Side-chain changes in a minibinder against a DUF2764 family protein

The target is a DUF2764 family protein from Gammaproteobacteria, and the sequence used may represent a single domain. Its binding site consists of helices near the C-terminus and a loop near the N-terminus. The binder has 79 residues in four helices. All structures and binding outcomes described here come from computation, not from measurement.

Target sequence: MSYYTLVTALPDLPPLAKCKQMPISRIALDRRLTMLSEEDQKQLKLAESLYHFGAEQPASLPDQKLVYQWQSQLSQIQSEPVRQCIANRLEWQSFLAAMRQRQQGDKGPEQFFGFGRWTTRIRQHWHEPTFGLETALPLLTELHPLLQKGAAGEVEYQINHHLWQQLLQIERSHHFTIETVICFVLRWELAEKQIRNNADQALAAFDTMAEGLIATPAIRQHIASAFEELS

Starting binder: MSKKQQEHAAEFAREFRGFEPHQLAHIDFADYLNEAAKMGAEEGAKYVIKKGKKKAKTDPVMRRIAKLFLKILLLIIDA

Co-folded model of the target and the binder:
């Protein structure tokens, strides 16, 4: 089915690194998405659900049952390019989970269950920093040191940037199709998540600032004066 | 921070997230806080106040965010 009217109503998204403002609200986006057929709306919802699974939870190892559930649900996605994007997302979630479990030291490779084509190699090369995959997946060499120093926000950004590029490539190779729409929505959600992550980091910065001001409250009069000025 | 001070900080977090529909001002203020994190606490607070006051002259949502920030800091300091 061709979605010419819907796709032409969607604004361009700025590059992920430079996205400071969403060019369309979620409410306005949802209103436009009502142009999708009932079946394509179901496909979009399934894709969103799988693509963002576990994104708001601490990285934890999936068990075997959860991996089977992912495989079953992924088989219900009709578009092969969309299935590939979701599979890639789930594979990177598995890489992150493996690296974090190894860093914690609580569990070994026998307790690792993951999604994708690299899971056996991850178990066999568990002790190697990048699982022996640095040539095939150079991004792993960038992620390893970030995870070691606890730079969780930068790890998530690097993965989301990689995912963004895949989605964009599919979007550019499809013209007014369900793939175009799904990849746009997933890119919108990655950008929105990046803005929300920036806000989370800002709230942590606020807490650190407040802690320092409690210890050295020399600035209190300046704060009080500014508050009165704005009241 | 004490439990009361932590409750004030949690109030800031809840109220600040409530500005998400006003994305431009919300994003700008988040950027001010993240830039301030590269400074000492006093210098950072002065930076956020300066940037927030300047933008608040032309942006009523920024004015509301800046007022919230200052109010909560006073409650934390005074608790």
């Amino acid at each position: 089915m061709s979605y010419y009217t819907l796709v032409t109503a969607l604004p361009d998204l700025p590059p992920l690194a430079k996205c400071k403002q969403m060019p369309i609200s979620r409410i306005a986006l949802d209103r436009r998405l009502t142009m999708l057929s009932e079946e394509d709306q179901k496909q979009l919802k399934l894709a969103e659900s799988l693509y963002h699974f576990g994104a708001e939870q601490p990285a934890s190892l999936p068990d075997q049952k959860l991996v089977y559930q992912w495989q079953s649900q992924l088989s219900q996605i009709q578009s092969e390019p969309v299935r590939q994007c979701i599979a890639n997302r789930l594979e990177w979630q598995s890489f992150l989970a493996a690296m974090r479990q190894r860093q914690q030291g609580d569990k070994g490779p026998e307790q690792f269950f993951g999604f994708g084509r690299w899971t056996t190699r991850i178990r066999q090369h568990w002790h190697e920093p990048t699982f022996g995959l640095e040539t095939a997946l150079p991004l792993l060499t960038e992620l390893h040191p970030l995870l070691q120093k606890g730079a969780a926000g930068e790890v998530e950004y690097q993965i989301n940037h990689h995912l963004w590029q895949q989605l964009l490539q599919i979007e550019r190779s499809h013209h007014f199709t369900i793939e175009t729409v799904i990849c746009f929505v997933l890119r919108w959600e990655l950008a929105e998540k990046q803005i929300r992550n920036n806000a989370d980091q800002a709230l942590a910065a606020f807490d650190t600032m407040a802690e320092g001001l409690i210890a050295t409250p020399a600035i209190r009069q300046h704060i009080a004066s500014a508050f009165e000025e704005l009241s | 921070m004490s439990k009361k001070q932590q409750e004030h900080a949690a109030e800031f977090a809840r109220e600040f997230r409530g500005f998400e529909p006003h994305q431009l001002a919300h994003i700008d203020f988040a950027d001010y806080l993240n830039e301030a994190a590269k400074m000492g606490a006093e210098e950072g607070a002065k930076y956020v106040i300066k940037k927030g006051k300047k933008k608040a002259k032309t942006d009523p949502v920024m004015r509301r965010i800046a007022k919230l920030f200052l109010k909560i800091l006073l409650l934390i300091i005074d608790a």

Mutations always refer to the binder. Each mutant is made from, and compared with, the parent sequence, meaning the best design up to that point.

The first mutant, p.Gln23Tyr/p.Leu33Asn, alters helix 2, where Gln23 has no steady target contact and Leu33 rests against target Ala202 and Phe206. Predicted binding is greatly reduced, and the parent stays. No reliable bound arrangement emerges. A polar amide probably suits the greasy surface of Phe206 poorly, although the tyrosine may share the blame.

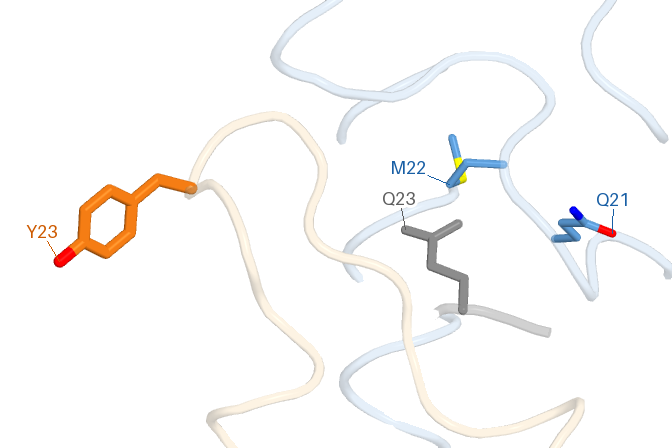
The p.Gln23Tyr mutation, laid onto the parent's pose near target Gln21 and Met22, with the old side chain gray, the new one orange and target residues blue. The close-ups each come from a single predicted structure, whose polar contacts are dashed; some don't hold up in repeat predictions, and the text doesn't count them.

In helix 1, p.Phe16Trp enlarges a ring that touches target Leu203. The mutation is predicted to improve binding and is carried forward. Tryptophan keeps that contact and hydrogen-bonds to the backbone of target Ala199, while binder Arg17 loses its salt bridge to target Asp200. The indole probably helps by combining a broad nonpolar face with an NH donor, which phenylalanine lacks.

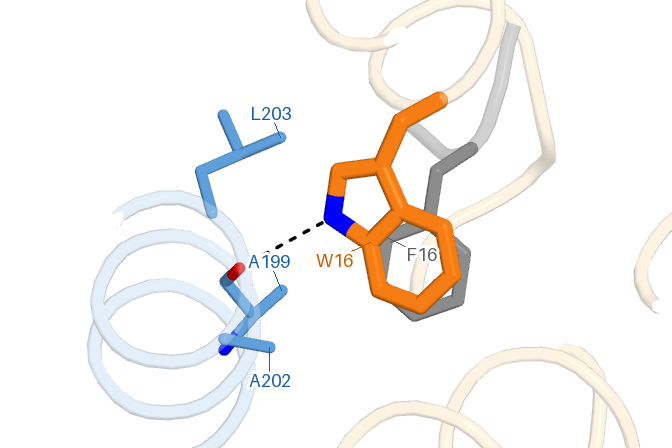
The p.Phe16Trp mutation with target Ala199, Ala202 and Leu203.

Earlier in that helix, p.Gln5Tyr replaces a glutamine lying against target Ile214. Predicted binding is essentially unchanged, so the parent is retained. Tyrosine meets the same isoleucine, and binder Met1 loses its backbone hydrogen bond to target Glu211. The ring appears to offer no net advantage here.

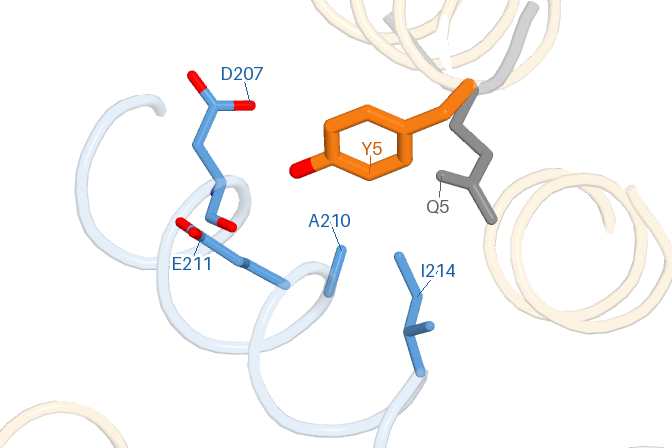
The p.Gln5Tyr mutation with target Asp207, Ala210, Glu211 and Ile214.

The mutant p.Trp16Phe/p.Ile72Tyr removes the tryptophan contacting target Ala199 and Leu203, along with a helix 4 isoleucine touching target Phe206. The pair is expected to hurt binding and is dropped. Phe16 cannot make the hydrogen bond, and Tyr72 only grazes Phe206. Undoing the earlier gain could explain the decline, leaving the tyrosine's own effect uncertain.

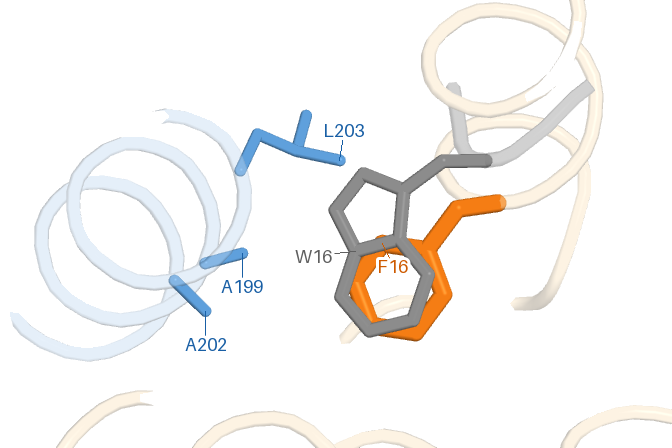
The p.Trp16Phe mutation with target Ala199, Ala202 and Leu203.

Next comes p.Phe12Tyr/p.Pro21Arg/p.Leu73Val. Phe12 in helix 1 covers target Leu203 and Phe206, Pro21 in a loop touches target Arg196, and Leu73 in helix 4 sits among target Phe206, Ala210, Leu213 and Ile223. Predicted binding is reduced, and the parent stands. Neither Tyr12 nor Arg21 holds a steady contact, and the shorter Val73 no longer reaches Ala210 or Leu213. Poorer nonpolar packing is a plausible cause, but the three effects cannot be separated.

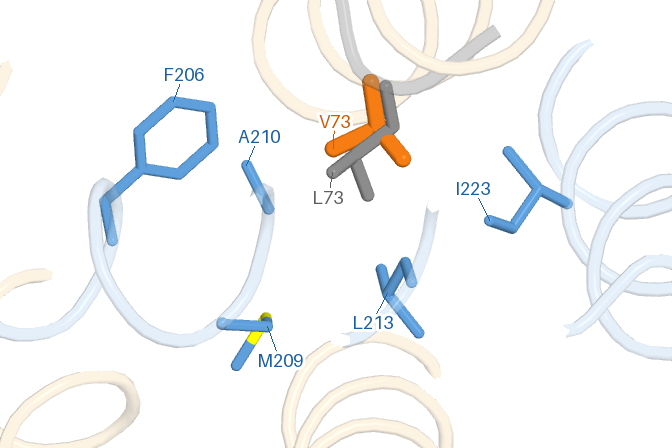
The p.Leu73Val mutation with target Phe206, Met209, Ala210, Leu213 and Ile223.

With p.Asp28Tyr/p.Leu70Val, the binder exchanges a helix 2 aspartate paired with target Lys20 and a helix 4 leucine contacting target Ile223, Ala226 and Phe227. This is predicted to impair binding severely and is not kept. Tyr28 finds no stable partner, while Val70 touches target Phe227 and Leu230. The lost charge pair, the added ring or the shifted packing could each contribute.

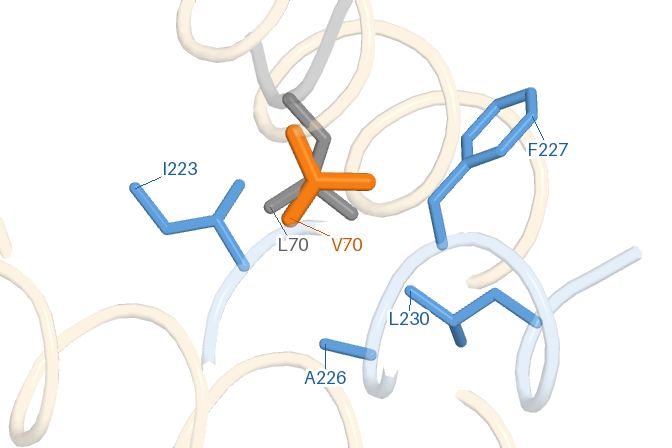
The p.Leu70Val mutation with target Ile223, Ala226, Phe227 and Leu230.

The single mutation p.Phe69Leu changes a helix 4 ring that lies against target Phe206 and Met209. Predicted binding falls sharply, and phenylalanine is retained. The mutant cannot be placed on the target with confidence. Since leucine is also hydrophobic, the position probably needs the size and flat shape of a ring, which suits both aromatic and methionine neighbors.

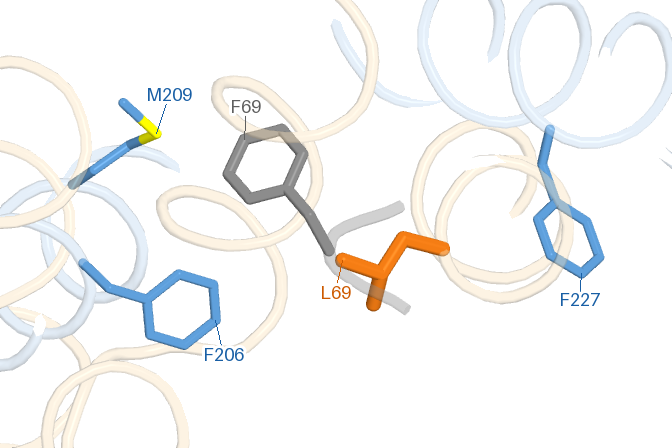
The p.Phe69Leu mutation, laid onto the parent's pose, with target Phe206, Met209 and Phe227.

In p.Ala41Leu/p.Val48Asn/p.Asp78Asn, the first two mutations fall in helix 3, where Ala41 fits against target Met209, Gly212 and Leu213, and Val48 brushes Met209. Asp78 in helix 4 forms a salt bridge with target Arg220. The combination is expected to hurt binding badly and is discarded. No dependable pose results. Leucine may crowd the close approach to Gly212, but a polar residue at 48 and the lost charge at 78 are also candidates.

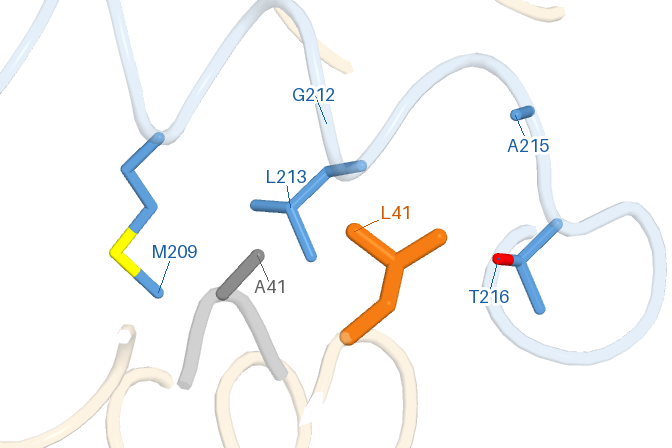
The p.Ala41Leu mutation with target Met209, Gly212, Leu213, Ala215 and Thr216.

The mutant p.His22Tyr/p.Val48Tyr changes a loop histidine touching target Glu192 and the valine at the fringe of target Met209. It is predicted to impair binding, so the parent continues. Tyr22 hydrogen-bonds to Glu192 and touches target Met22, whereas Tyr48 has no steady target contact and binder Asp28 loses its salt bridge. The contacts do not clearly explain the result, though a bulky ring at 48 might disturb the binder's own packing.

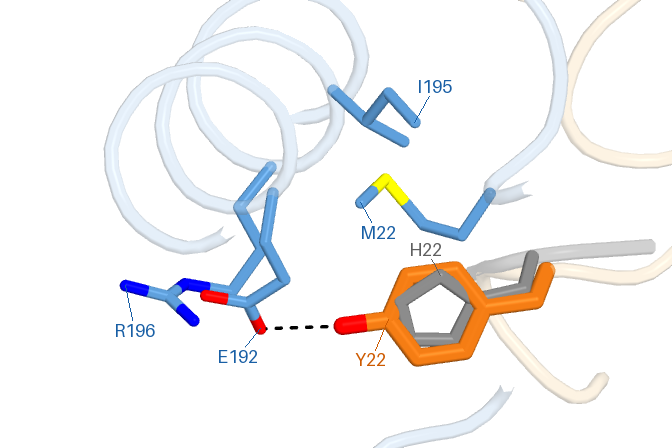
The p.His22Tyr mutation with target Met22, Glu192, Ile195 and Arg196.

Two conservative mutations make up p.Asp31Glu/p.Ile77Leu. Asp31 in helix 2 pairs with target Lys20, and Ile77 in helix 4 leans on target Arg220. Predicted binding is improved, and this mutant becomes the parent sequence. Glu31 preserves the salt bridge, while Leu77 reaches target Leu213 and Ile214 as well as Arg220. Leucine's branching may fit this patch better, and both new residues favor helices, but neither is tested alone.

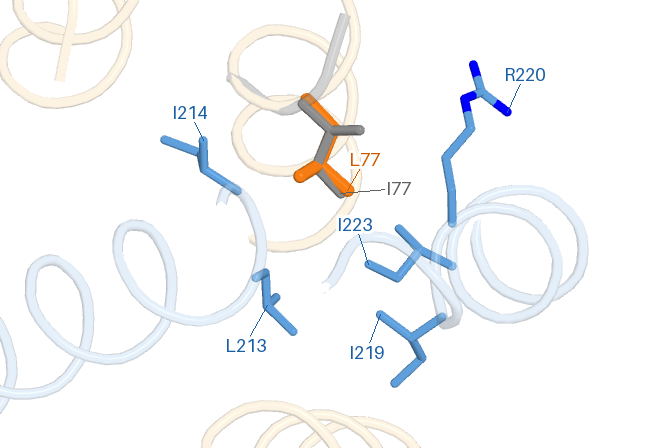
The p.Ile77Leu mutation with target Leu213, Ile214, Ile219, Arg220 and Ile223.

In p.Ala36Arg/p.Ala66Ser/p.Leu74Met, Ala36 of helix 2 and Ala66 of helix 4 only skim target Met209 and Leu230, respectively. Leu74, also in helix 4, nestles among target Arg220, Ile223, Ala224 and Phe227. Predicted binding is much reduced, and none of these is kept. The modelled complex is too uncertain to assign contacts. Polar replacements for the alanines may disrupt packing, or flexible methionine may fit less well than leucine.

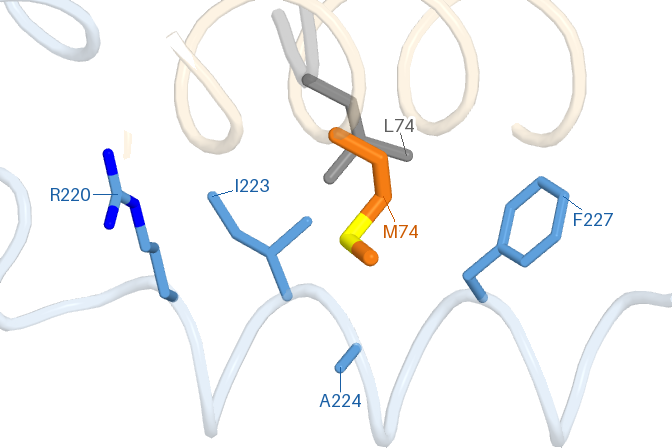
The p.Leu74Met mutation with target Arg220, Ile223, Ala224 and Phe227.

The helix 2 mutation p.Leu24Lys replaces a leucine touching target Gln21. It leaves predicted binding about the same and is not adopted. Lysine maintains the contact, probably through its aliphatic stem. Binder Asp28 loses its salt bridge to target Lys20 without evident cost, suggesting that this pair is dispensable here.

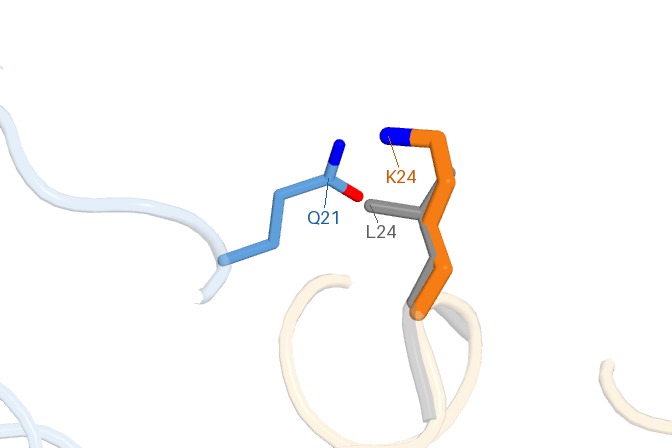
The p.Leu24Lys mutation with target Gln21.

That mutation recurs in p.Leu24Lys/p.Ile27Ser/p.Ala41Pro. Besides Leu24, this changes Ile27 of helix 2, which touches target Lys20, Gln21 and Ile195, and Ala41, which meets target Met209, Gly212 and Leu213. The set is expected to help binding, and all three enter the parent sequence. Lys24 makes only marginal contact, Ser27 hydrogen-bonds to the backbone of Lys20, and Pro41 sits against Gly212 and Leu213. Because the lysine alone was neutral, the gain probably involves the serine's hydrogen bond, the compact proline's rigidity, or both.

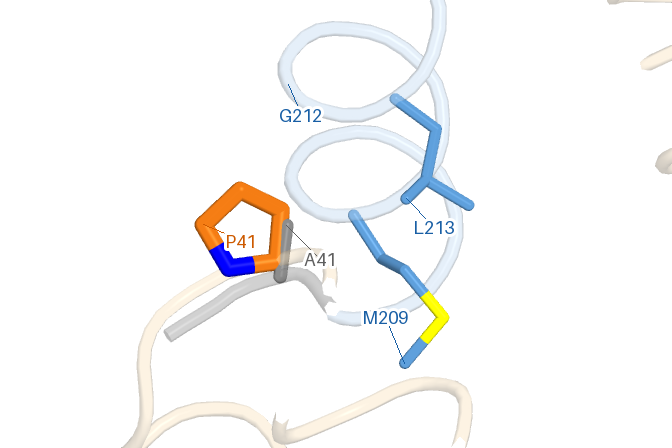
The p.Ala41Pro mutation with target Met209, Gly212 and Leu213.

The mutant p.Arg17Trp/p.Glu42Gln/p.Ile76Leu spans three helices. Arg17 in helix 1 grazes target Leu203, Glu42 in helix 3 touches target Ile219, and Ile76 in helix 4 contacts target Phe206, Ala210 and Ile214. No clear change in binding is predicted, and the parent is kept. Trp17 spreads over target Ala199, Asp200 and Leu203, and Gln42 hydrogen-bonds to the target backbone at Thr216 and Ile219, but Leu76 retains only Phe206. Gains and losses may cancel.

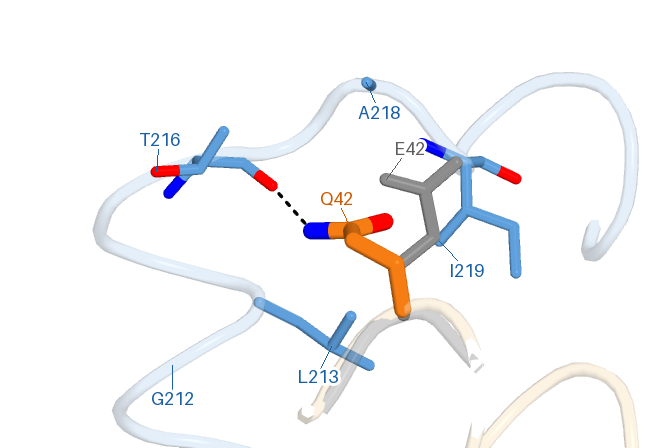
The p.Glu42Gln mutation with target Gly212, Leu213, Thr216, Ala218 and Ile219.

In p.Lys53Met/p.Leu70Val, the helix 3 lysine pairs with target Glu229 and touches Leu230, while Leu70 contacts target Ile223, Ala226 and Phe227. Predicted binding holds roughly level, and the mutant is set aside. Met53 trades the salt bridge for packing along target Ala226, Glu229 and Leu230, and Val70 keeps leucine's partners. Valine is thus tolerable in this setting, which points toward p.Asp28Tyr in the earlier decline, although the parents differ and methionine might compensate.

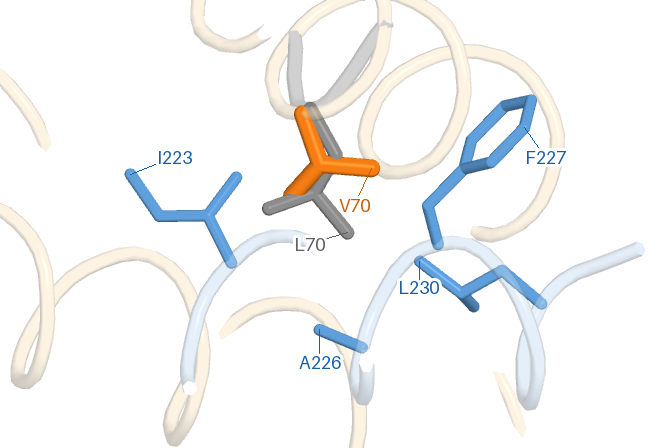
The p.Leu70Val mutation with target Ile223, Ala226, Phe227 and Leu230.

The pair p.Glu31Lys/p.Glu42His reverses the charge facing target Lys20 and replaces the glutamate beside target Ile219. Binding is predicted to be about unchanged, so both glutamates remain. Lys31 puts a like charge near Lys20, while His42 touches target Leu213, Thr216 and Ile219 and hydrogen-bonds to the Thr216 backbone. Either the histidine offsets the repulsion, or the salt bridge contributes little.

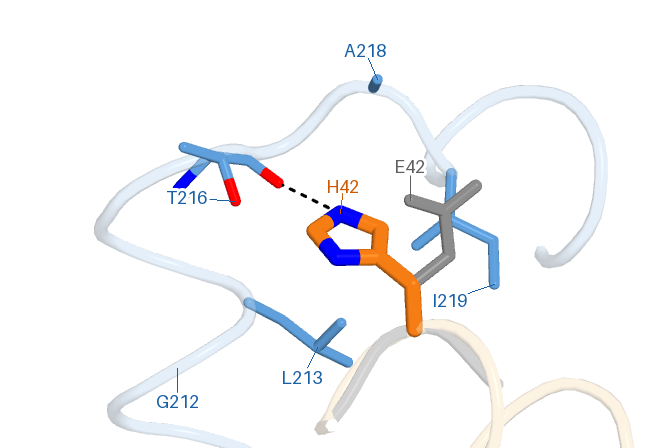
The p.Glu42His mutation with target Gly212, Leu213, Thr216, Ala218 and Ile219.

In helix 4, p.Arg63Leu removes an arginine that lies against target Leu230 and hydrogen-bonds to its backbone. The predicted effect on binding is negligible, and arginine stays. Leucine keeps the packing without the hydrogen bond, which suggests that this bond at the target's chain end adds little.

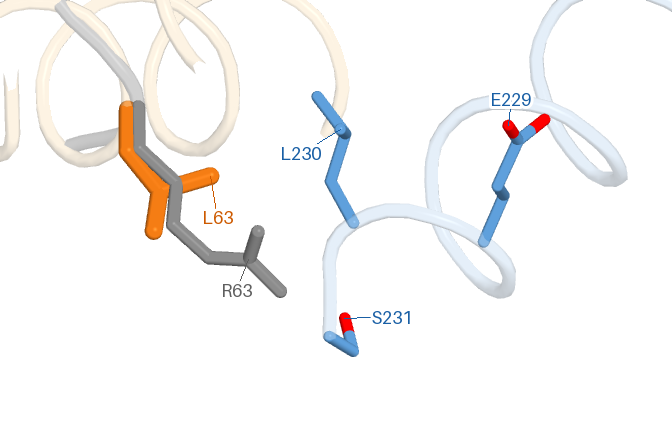
The p.Arg63Leu mutation with target Glu229, Leu230 and Ser231.

The best design overall carries p.Phe16Trp/p.Leu24Lys/p.Ile27Ser/p.Asp31Glu/p.Ala41Pro/p.Ile77Leu. Its predicted binding is far better than that of the starting binder, and its interface is modelled with confidence. Trp16 still rests on target Leu203, although its hydrogen bond is not seen in this model.

Final binder: MSKKQQEHAAEFAREWRGFEPHQKAHSDFAEYLNEAAKMGPEEGAKYVIKKGKKKAKTDPVMRRIAKLFLKILLLILDA

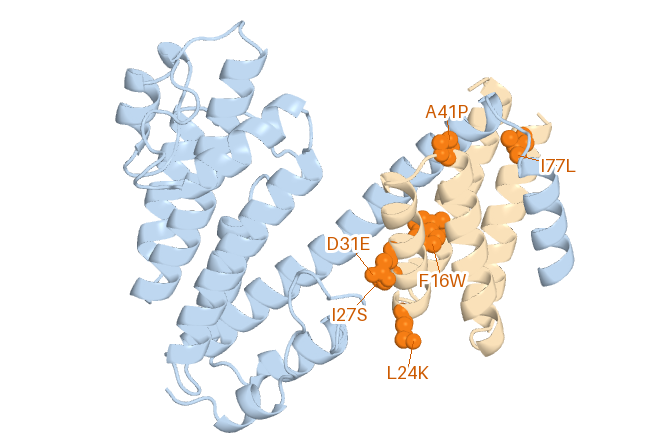
The whole final complex, with the target pale blue, the binder pale orange and side chains that differ from the start as orange spheres.

For this target, the predictions favor a closely fitted hydrophobic face. Binder helix 4 carries most of it, with an aromatic ring at 69 against target Phe206 and Met209, and aliphatic residues at 70, 72, 73, 74, 76 and 77 covering the surface from target Phe206 to Phe227. Binder Phe12, Trp16 and Leu33 extend this face over target Ala202, Leu203 and Phe206. The clearest evidence, from single mutations, supports phenylalanine over leucine at 69 and tryptophan over phenylalanine at 16. Leucine at 77, a compact proline at 41 and a hydrogen-bonding serine at 27 are favored only as parts of combinations.

The polar rim looks more forgiving. The best design places acidic residues at 28, 31 and 78 opposite target Lys20 and Arg220, but binder positions 5, 24, 31, 42, 53 and 63 accept different chemistry with little predicted change. The predictions argue against losing the ring at 69 and, less certainly because the mutations came in groups, against shortening Leu73, adding polarity at 12 or 33, replacing Val48, or introducing bulk at 28, 36 or 41.